Q: What are the starting molecules, and how do they sit together?

A: The target is a bacterial UPF0033 domain-containing protein: MVEVDVRGLSCPIPVVKTKKAMEQNPGQTLAVLTDNETSRENVSRLAENWGYQVQVEKVAGGYRLLLTPNKS

The binder is an antibody Fv: VH: QVQLEQSGAEVKKPGSSVKVSCKASGPSSLSHHVSWVRQAPGQGLEWMGRILPVRDVRNYAQKFQGRVTFTADKSTATSYMELRSLKSEDTAVYYCARDVYLLTGDILDVWGLGTTVTVSS VL: DIVMTQSPLSLPVIPGEPASISCRSSQSLSNSAGFNYLDWYLQKPGQSPQLLIYLASYRDSGVPDRFSGSGSGTDFTLTISRVEAEDVGVYYCLQTFNVRSYTFGGGTKLEIK

Computed backbone of the complex, before any changes:
């Protein structure tokens, strides 16, 4: 599982880093650590656009997003 | 700059199929969606759906579900739209558009010139 | 599907005067972060559509300052502060809130009186 920490980062950087991680790790589940609603929403929308299932877990200080690639 | 080159005009009989191509030229990547939009004569724009070639993800507008198929050839940077069981109502200009993620929005930032499909008996 | 309703259908304008075009959606286009998934396109006579405004209020590169977008939720407005002859064409709003099912408004034809 690949971890992507985007806490403390401003729009659009969380999306840019997450997209790069998806491209560099095709077929792998990603765990994205966010600390605000904007990052959670924008990363979730990106993942949906790219054919990932999104599971959101509220954690201390933000959200942990589990991005599971759909079968191709 | 990216340009989208579409295949030429077609005249079709009712009940047949049409396949329109959309080739990206210039610096391009297949890491974006291609949206398909049609416009009947004197009418507004109608979104048909989109494809993300790199992930092989497709979304079809409900109206076209079951009649349209999107495909892509990554080696030639070409996307295709095939519409089956043509009716006279399918007479339209068919556009492809590059569908990119900017900030958090999905925008149609580059459009092809359109392909006129005429369905007549 | 989210229904998009534009008004007016036709908008005749005197050059130099302001113009305002309305787009209303059947459900909110706002997400919890406050982004509004509503775009504006212009189709000039004989041309392909071109992007003007995205996310309700962001001007695309190269779009003149006289174009501005406003609104949120279900009600959106495109404003042209001073209409010029080159602004004629049909204006469309587009919702992309549902990434699986975009819908255009019916269009507003801007004409010079």
């Amino acid at each position: 599982m690949v971890e992507v920490d985007v806490r403390g980062l401003s729009c659009p950087i969380p999306v840019v880093k997450t997209k790069k991680a998806m491209e560099q790790n095709p077929g792998q589940t990603l765990a994205v650590l966010t600390d605000n609603e904007t990052s959670r929403e924008n990363v979730s929308r990106l993942a949906e656009n790219w054919g990932y299932q999104v599971q959101v877990e509220k954690v201390a200080g933000g959200y942990r997003l589990l991005l599971t690639p759909n079968k191709s | 700059q990216v340009q989208l080159e579409q295949s030429g005009a077609e005249v079709k009989k009712p009940g047949s199929s049409v396949k329109v191509s959309c080739k990206a030229s210039g610096p391009s990547s297949l890491s974006h969606h291609v949206s398909w939009v049609r416009q009947a004569p004197g009418q507004g724009l109608e979104w048909m759906g989109r494809i993300l070639p790199v992930r092989d993800v497709r979304n079809y507008a409900q109206k076209f579900q079951g009649r349209v198929t999107f495909t892509a050839d990554k080696s030639t940077a070409t996307s295709y739209m095939e519409l089956r069981s043509l009716k006279s109502e399918d007479t339209a200009v068919y556009y492809c558009a590059r569908d990119v993620y900017l900030l958090t929005g999905d925008i149609l930032d580059v459009w092809g010139l359109g392909t006129t499909v005429t369905v007549s008996s | 599907d989210i229904v998009m309703t534009q008004s007016p259908l036709s908008l005749p304008v005197i050059p130099g005067e302001p113009a305002s075009i309305s787009c209303r959606s059947s459900q909110s286009l706002s997400n919890s972060a406050g982004f509004n998934y509503l775009d504006w396109y212009l189709q000039k006579p004989g041309q392909s559509p071109q992007l003007l405004i995205y996310l309700a209020s962001y001007r695309d590169s190269g779009v003149p300052d006289r174009f501005s977008g406003s609104g949120s939720g279900t009600d959106f407005t495109l404003t042209i502060s001073r209409v010029e002859a080159e602004d004629v064409g049909v204006y469309y709003c587009l919702q992309t809130f549902n990434v699986r099912s975009y819908t255009f408004g019916g269009g507003t034809k801007l004409e010079i009186k």

Structures and binding effects here are all computed, with none measured in a laboratory. H: and L: mark the antibody's heavy and light chains, each numbered sequentially; unprefixed residues are the target's.

The Fv lies along a helical face. Its first two heavy-chain loops gather around Asn49 and Trp50, the third reaches Val15, Asn42 and Arg45, and the light chain covers the stretch from Glu37 to Glu48. Each mutant is built on and compared with the incumbent, the best design so far.

Q: What happens with tyrosine in place of H:Ser31 and leucine in place of L:Tyr37?

A: The pair is predicted to weaken binding greatly. The serine rests against Trp50 and the original tyrosine against Arg45, but the mutant has no reliable pose, so neither mutation can be singled out.

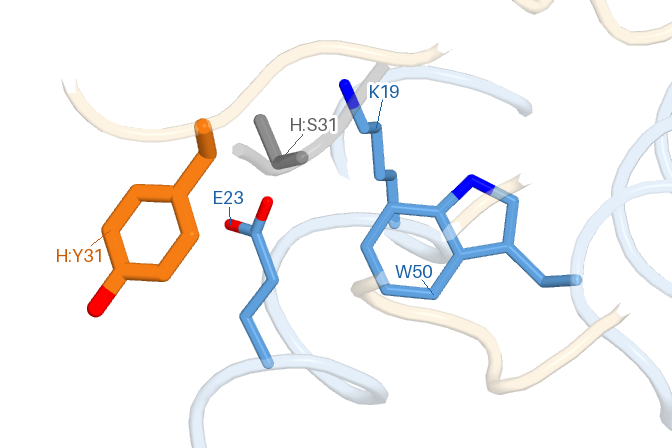
Tyrosine in place of H:Ser31, overlaid on the incumbent's pose near Lys19, Glu23 and Trp50, with the old side chain gray, the new orange and target residues blue. Dashes in these pictures mark polar contacts in a single prediction; the text counts only contacts that most of the models share.

Q: And methionine in place of H:Leu52, again with leucine in place of L:Tyr37?

A: This too is predicted to weaken binding sharply. H:Leu52 normally lies against Trp50, but the mutant's placement is uncertain. Both mutants lack L:Tyr37, hinting that its ring against Arg45 matters, though that mutation is never tested alone.

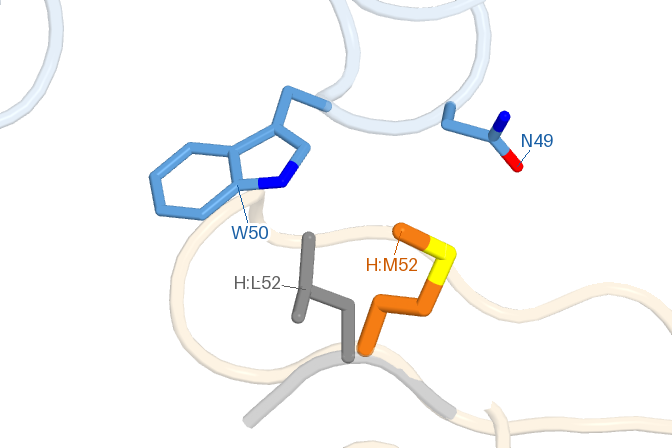
Methionine in place of H:Leu52, overlaid on the incumbent's pose beside Asn49 and Trp50.

Q: What about tyrosine in place of H:Thr104?

A: Predicted binding is about unchanged. Threonine hydrogen-bonds to Asn42 and, through its backbone, to Arg45. Tyrosine gives up those bonds and lies against Cys11 and Asn42. With contacts also shifting elsewhere, gains and losses may cancel.

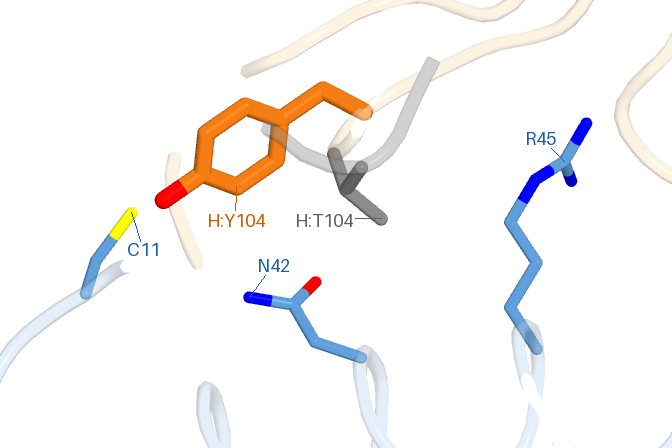
Tyrosine in place of H:Thr104, with Cys11, Asn42 and Arg45.

Q: How does leucine in place of H:Tyr101 fare?

A: It is predicted to strengthen binding, and becomes the incumbent. Tyrosine touches Val15, Arg45 and Leu46 and hydrogen-bonds to the backbone of Asn42; leucine keeps only Val15. The lost contacts do not explain a gain, but a smaller nonpolar side chain may fit more easily between these helices.

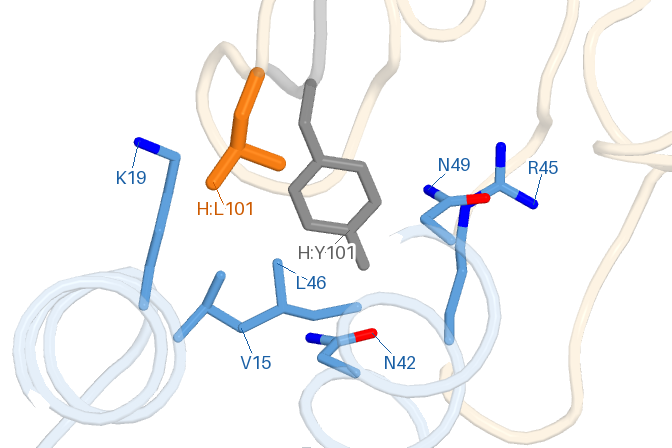
Leucine in place of H:Tyr101, among Val15, Lys19, Asn42, Arg45, Leu46 and Asn49.

Q: What of tyrosine in place of H:Arg50, with histidine in place of L:Phe35?

A: Together they are predicted to weaken binding severely. In the incumbent, the arginine hydrogen-bonds to Asn49 and the phenylalanine covers Cys11 and Asn42. No dependable pose emerges to show which change is responsible.

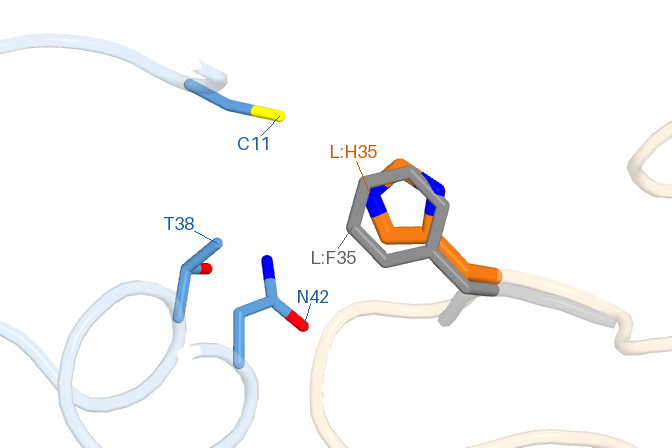
Histidine in place of L:Phe35, overlaid on the incumbent's pose near Cys11, Thr38 and Asn42.

Q: Suppose glycine goes in place of H:Ser31 and arginine in place of L:Phe97?

A: That is predicted to weaken binding. Glycine loses the serine's hydrogen bond to Glu23 and its contact with Trp50. Arginine keeps the backbone bond to Arg45 but brings a positive charge close to that positive residue. Either could be costly.

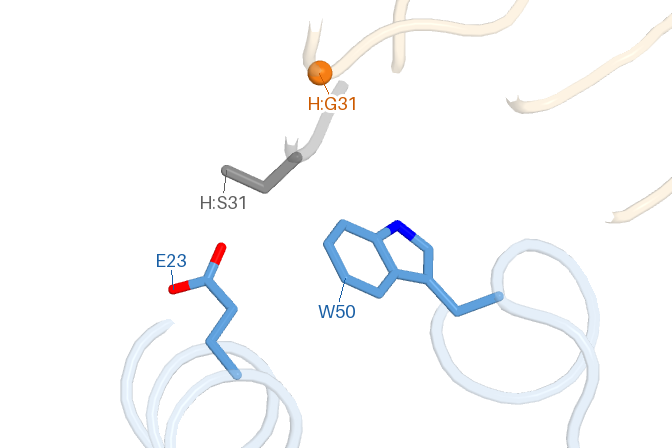
Glycine in place of H:Ser31, with Glu23 and Trp50.

Q: And phenylalanine in place of H:Ser31, with isoleucine in place of H:Leu52?

A: The mutant is predicted to weaken binding greatly. Both original residues touch Trp50, and the serine also bonds to Glu23. A ring without a hydroxyl and a differently branched neighbor might disturb this corner, but the pose is too uncertain to tell.

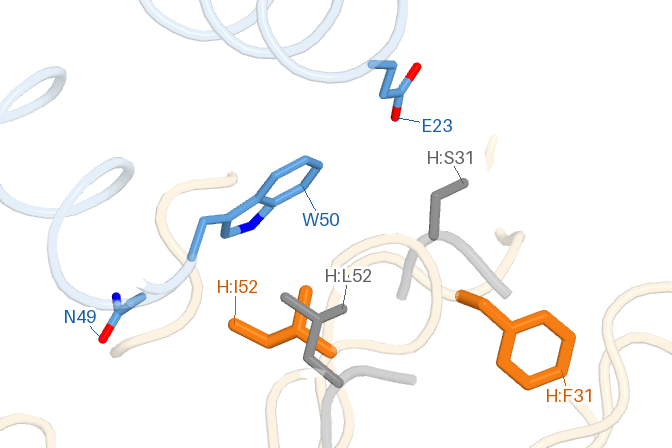
Isoleucine in place of H:Leu52 and phenylalanine in place of H:Ser31, near Glu23, Asn49 and Trp50.

Q: What comes of arginine in place of H:Leu103 and glycine in place of L:Ala33?

A: Binding is predicted to stay much the same. Leucine sits against the loop residues Cys11 and Pro12, and alanine against Thr38. Arginine only grazes Pro12 and Val15, while glycine brushes Thr38 and Glu41. Close packing at these spots seems dispensable.

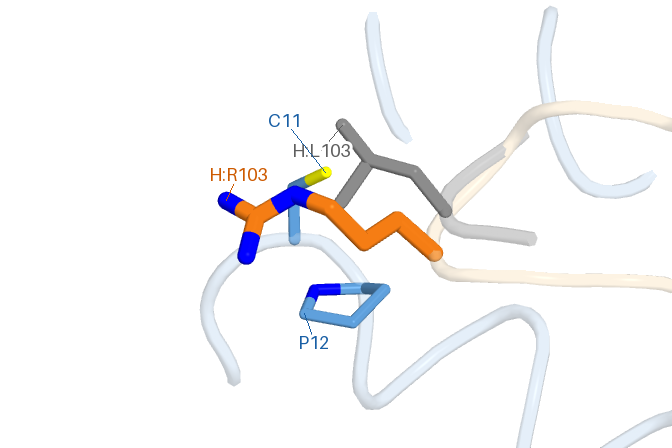
Arginine in place of H:Leu103, beside Cys11 and Pro12.

Q: How about isoleucine in place of H:Val54 and tyrosine in place of L:Val99?

A: These are predicted to strengthen binding, and both pass into the new incumbent. Isoleucine stays against Trp50. Tyrosine retains valine's contacts with Arg45 and Asn49 and also reaches Glu48, with a hydrogen bond. A broad ring with a polar tip plausibly suits this polar helix face, though the credit cannot be divided.

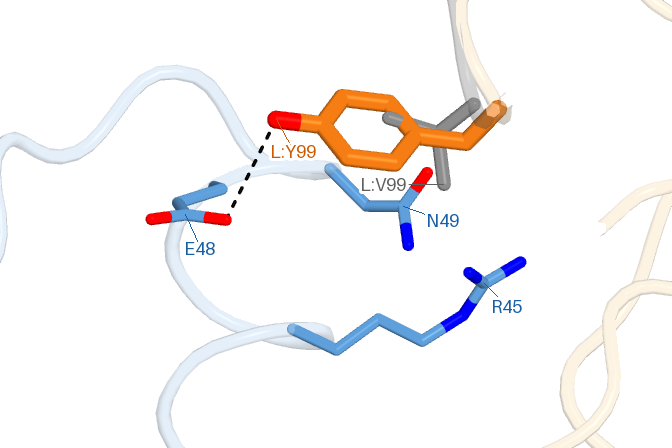
Tyrosine in place of L:Val99, with Arg45, Glu48 and Asn49.

Q: What about tyrosine in place of H:Arg50 with tryptophan in place of L:Phe97?

A: This combination is predicted to weaken binding substantially. Tyrosine still hydrogen-bonds to Asn49, and tryptophan preserves the backbone bond to Arg45, so the contacts offer no explanation. Both mutants lacking H:Arg50 fare badly, but each carries another mutation.

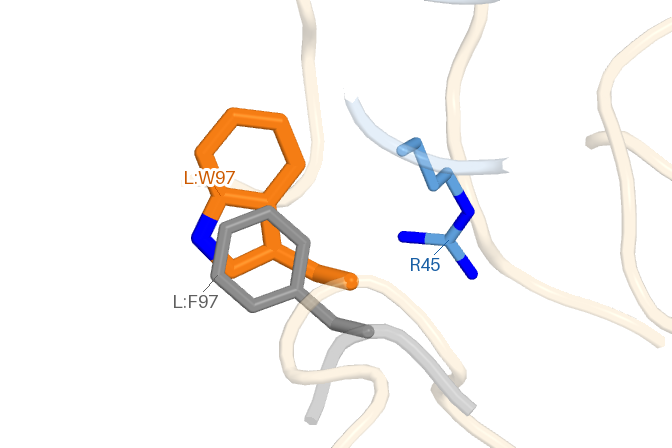
Tryptophan in place of L:Phe97, beside Arg45.

Q: What does valine in place of H:Thr104 do?

A: It leaves predicted binding essentially level. Valine has threonine's shape without the hydroxyl, and stays against Asn42 while dropping the hydrogen bond. That bond apparently adds little. The incumbent keeps threonine.

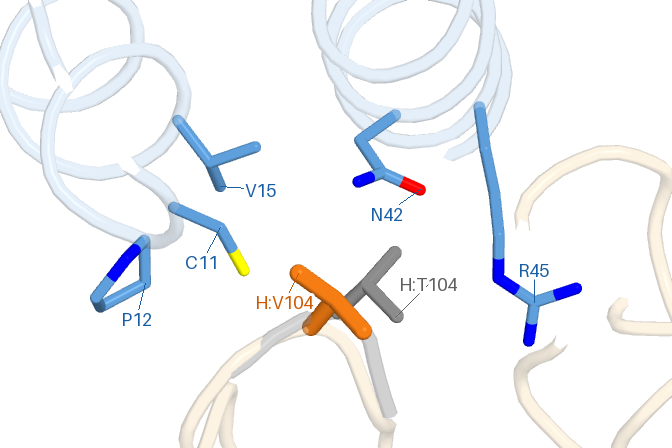
Valine in place of H:Thr104, among Cys11, Pro12, Val15, Asn42 and Arg45.

Q: And histidine in place of H:Ser31, asparagine in place of H:His33 and histidine in place of L:Tyr99?

A: The set is predicted to weaken binding drastically. The original residues hydrogen-bond to Glu23, the backbone of Asn49 and Glu48, respectively. The mutant cannot be placed with confidence, leaving the cause unresolved.

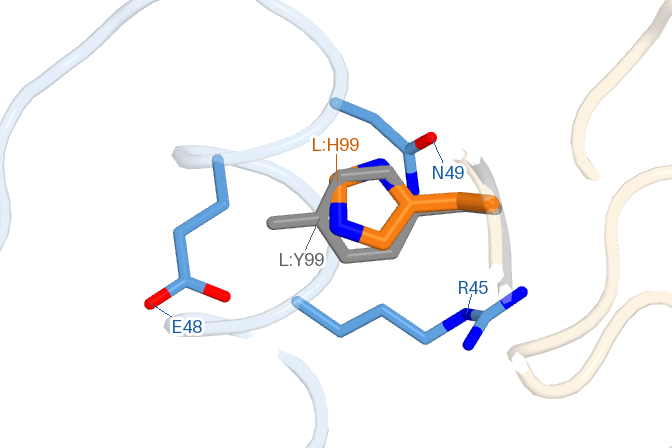
Histidine in place of L:Tyr99, overlaid on the incumbent's pose near Arg45, Glu48 and Asn49.

Q: What happens with isoleucine in place of H:Arg55 and tyrosine in place of H:Leu103?

A: They are predicted to weaken binding greatly. Arginine hydrogen-bonds to the backbone of Trp50, Gly51 and Asn70 at the helix end and lies against Trp50 and Tyr52. Isoleucine, whose side chain cannot donate hydrogen bonds, keeps only the Trp50 packing. Tyrosine adds Cys11 to leucine's contact with Pro12, so losing arginine looks the likelier cause.

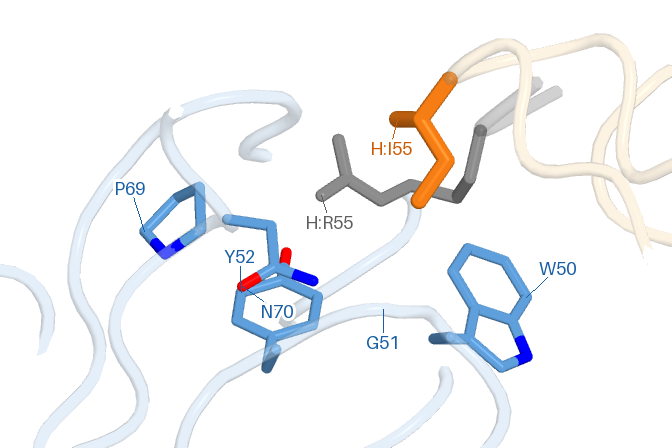
Isoleucine in place of H:Arg55, with Trp50, Gly51, Tyr52, Pro69 and Asn70.

Q: What about alanine in place of H:Asp99?

A: This single mutation is predicted to weaken binding sharply. Neither residue makes lasting contact with the target, yet elsewhere H:Ser31 loses Glu23, H:Arg55 loses Gly51 and H:Leu101 loses Val15, while other contacts form. The aspartate may hold the third heavy-chain loop in shape.

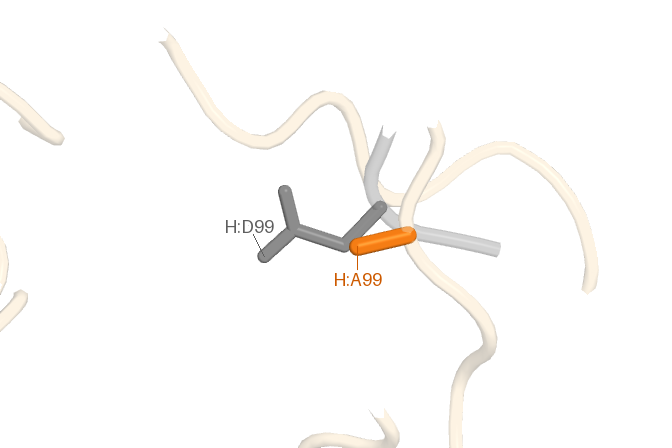
Alanine in place of H:Asp99, with no target residue near enough to draw.

Q: And valine in place of H:Thr104, together with arginine in place of L:Ser32?

A: The pair is predicted to strengthen binding and gives a new incumbent. Valine again rests on Asn42 without the hydrogen bond. Arginine replaces serine's hydrogen bonds to Glu41 with a salt bridge, despite lying near the positive Arg40. Since valine alone makes no appreciable difference on the same background, arginine probably supplies the gain.

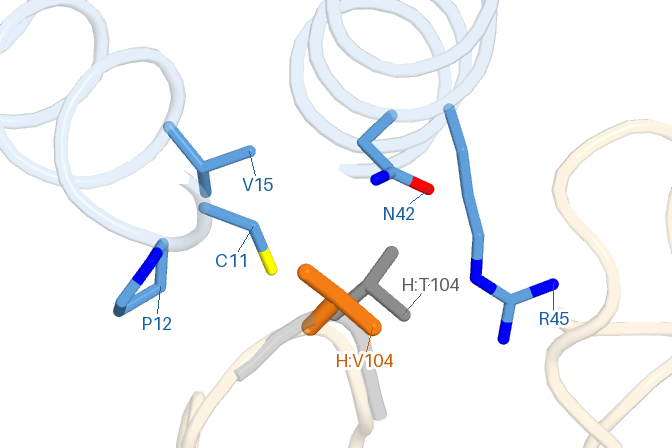
Valine in place of H:Thr104, shown with Cys11, Pro12, Val15, Asn42 and Arg45.

Q: How do lysine in place of H:Arg55 and isoleucine in place of L:Phe35 fare?

A: They are predicted to weaken binding severely. Lysine keeps the charge and still touches Trp50, but loses the bond to its backbone and the contact with Tyr52. Isoleucine scarcely reaches Asn42, whereas phenylalanine covers it and Cys11. Both replacements lack a flat group that may matter here.

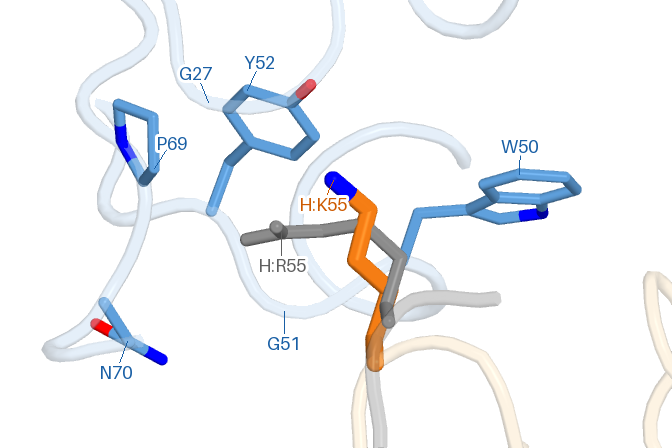
Lysine in place of H:Arg55, near Gly27, Trp50, Gly51, Tyr52, Pro69 and Asn70.

Q: What of phenylalanine in place of H:His33, alanine in place of H:Ile107 and serine in place of L:Asn31?

A: This mutant is predicted to strengthen binding, and takes over as incumbent. Phenylalanine stays against Asn49, without histidine's bond to its backbone. Serine hydrogen-bonds to Glu41, which asparagine merely touches. Neither residue at H:107 has steady target contact. Elsewhere, H:Ser31, H:Arg55 and L:Arg32 gain backbone hydrogen bonds with Lys19, Gly51 and Glu41, respectively, while H:Asp106 loses its salt bridge to Arg45. The fit may be better overall, but no mutation can be credited alone.

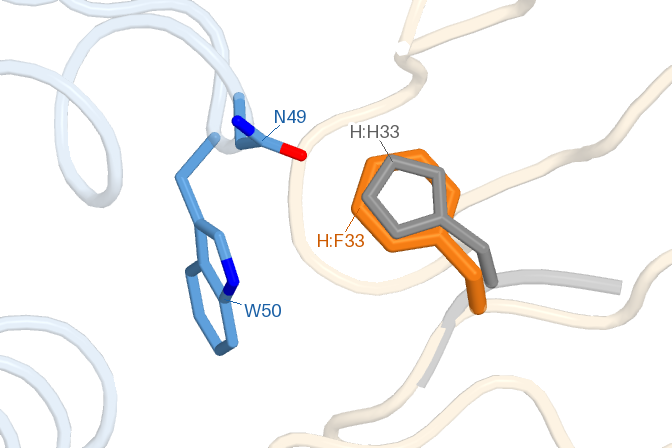
Phenylalanine in place of H:His33, beside Asn49 and Trp50.

Q: And threonine in place of H:Ser31, with aspartate in place of L:Asn98?

A: No clear change in binding is predicted, so the incumbent stays. Threonine remains against Glu23 but loses the backbone bond to Lys19, while H:Arg55 gains a bond to Asn70. Position L:98 forms no steady target contact either way.

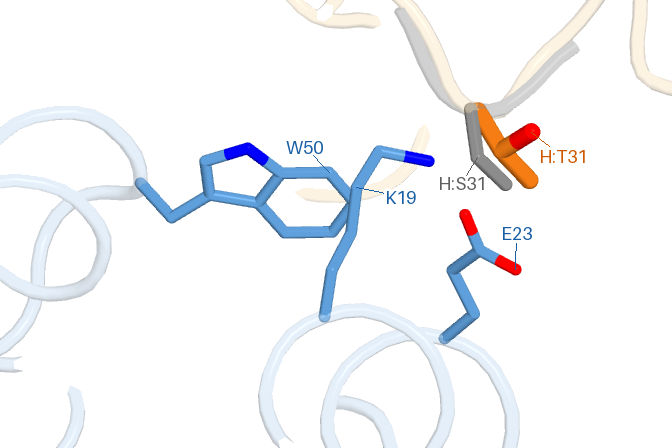
Threonine in place of H:Ser31, with Lys19, Glu23 and Trp50.

Q: Which design is best overall?

A: The one carrying H:Phe33, H:Ile54, H:Leu101, H:Val104, H:Ala107, L:Ser31, L:Arg32 and L:Tyr99. It is predicted to bind far more strongly than the start, with a confidently modelled interface: VH: QVQLEQSGAEVKKPGSSVKVSCKASGPSSLSHFVSWVRQAPGQGLEWMGRILPIRDVRNYAQKFQGRVTFTADKSTATSYMELRSLKSEDTAVYYCARDVLLLVGDALDVWGLGTTVTVSS VL: DIVMTQSPLSLPVIPGEPASISCRSSQSLSSRAGFNYLDWYLQKPGQSPQLLIYLASYRDSGVPDRFSGSGSGTDFTLTISRVEAEDVGVYYCLQTFNYRSYTFGGGTKLEIK

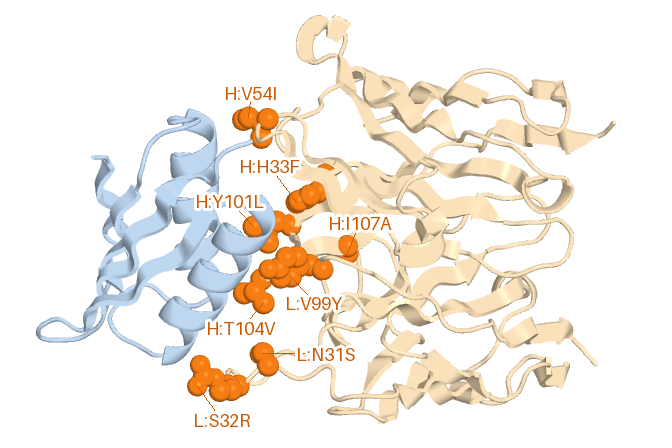
The whole final complex, target pale blue and binder pale orange, with side chains that differ from the start as orange spheres.

Q: What does this target want from a binder?

A: The predictions favor covering the helix from Thr38 to Trp50. At one end, Glu41 suits hydrogen-bonding and positive partners, here L:Ser31 and L:Arg32. Along the middle, favored designs use rings: L:Phe35 on Cys11 and Asn42, L:Tyr37 on Arg45, L:Tyr99 on Glu48 and Asn49, and H:Phe33 on Asn49. They also keep H:Arg50 bonded to Asn49, and the backbone of L:Thr96 and L:Phe97 bonded to Arg45.

At the other end, H:Leu52 and H:Ile54 give Trp50 nonpolar neighbors, while H:Arg55 bonds to the target's backbone. Leucine is preferred to tyrosine at H:101, against Val15 and Lys19, and a small hydroxyl-bearing residue suits H:31, by Glu23. H:104 tolerates varied side chains.

The clearest thing to avoid is losing H:Asp99, although it makes no steady target contact. Mutants with combined changes also caution against rings at H:31, added positive charge beside Arg45, and replacing H:Arg50, H:Arg55, L:Phe35 or L:Tyr37.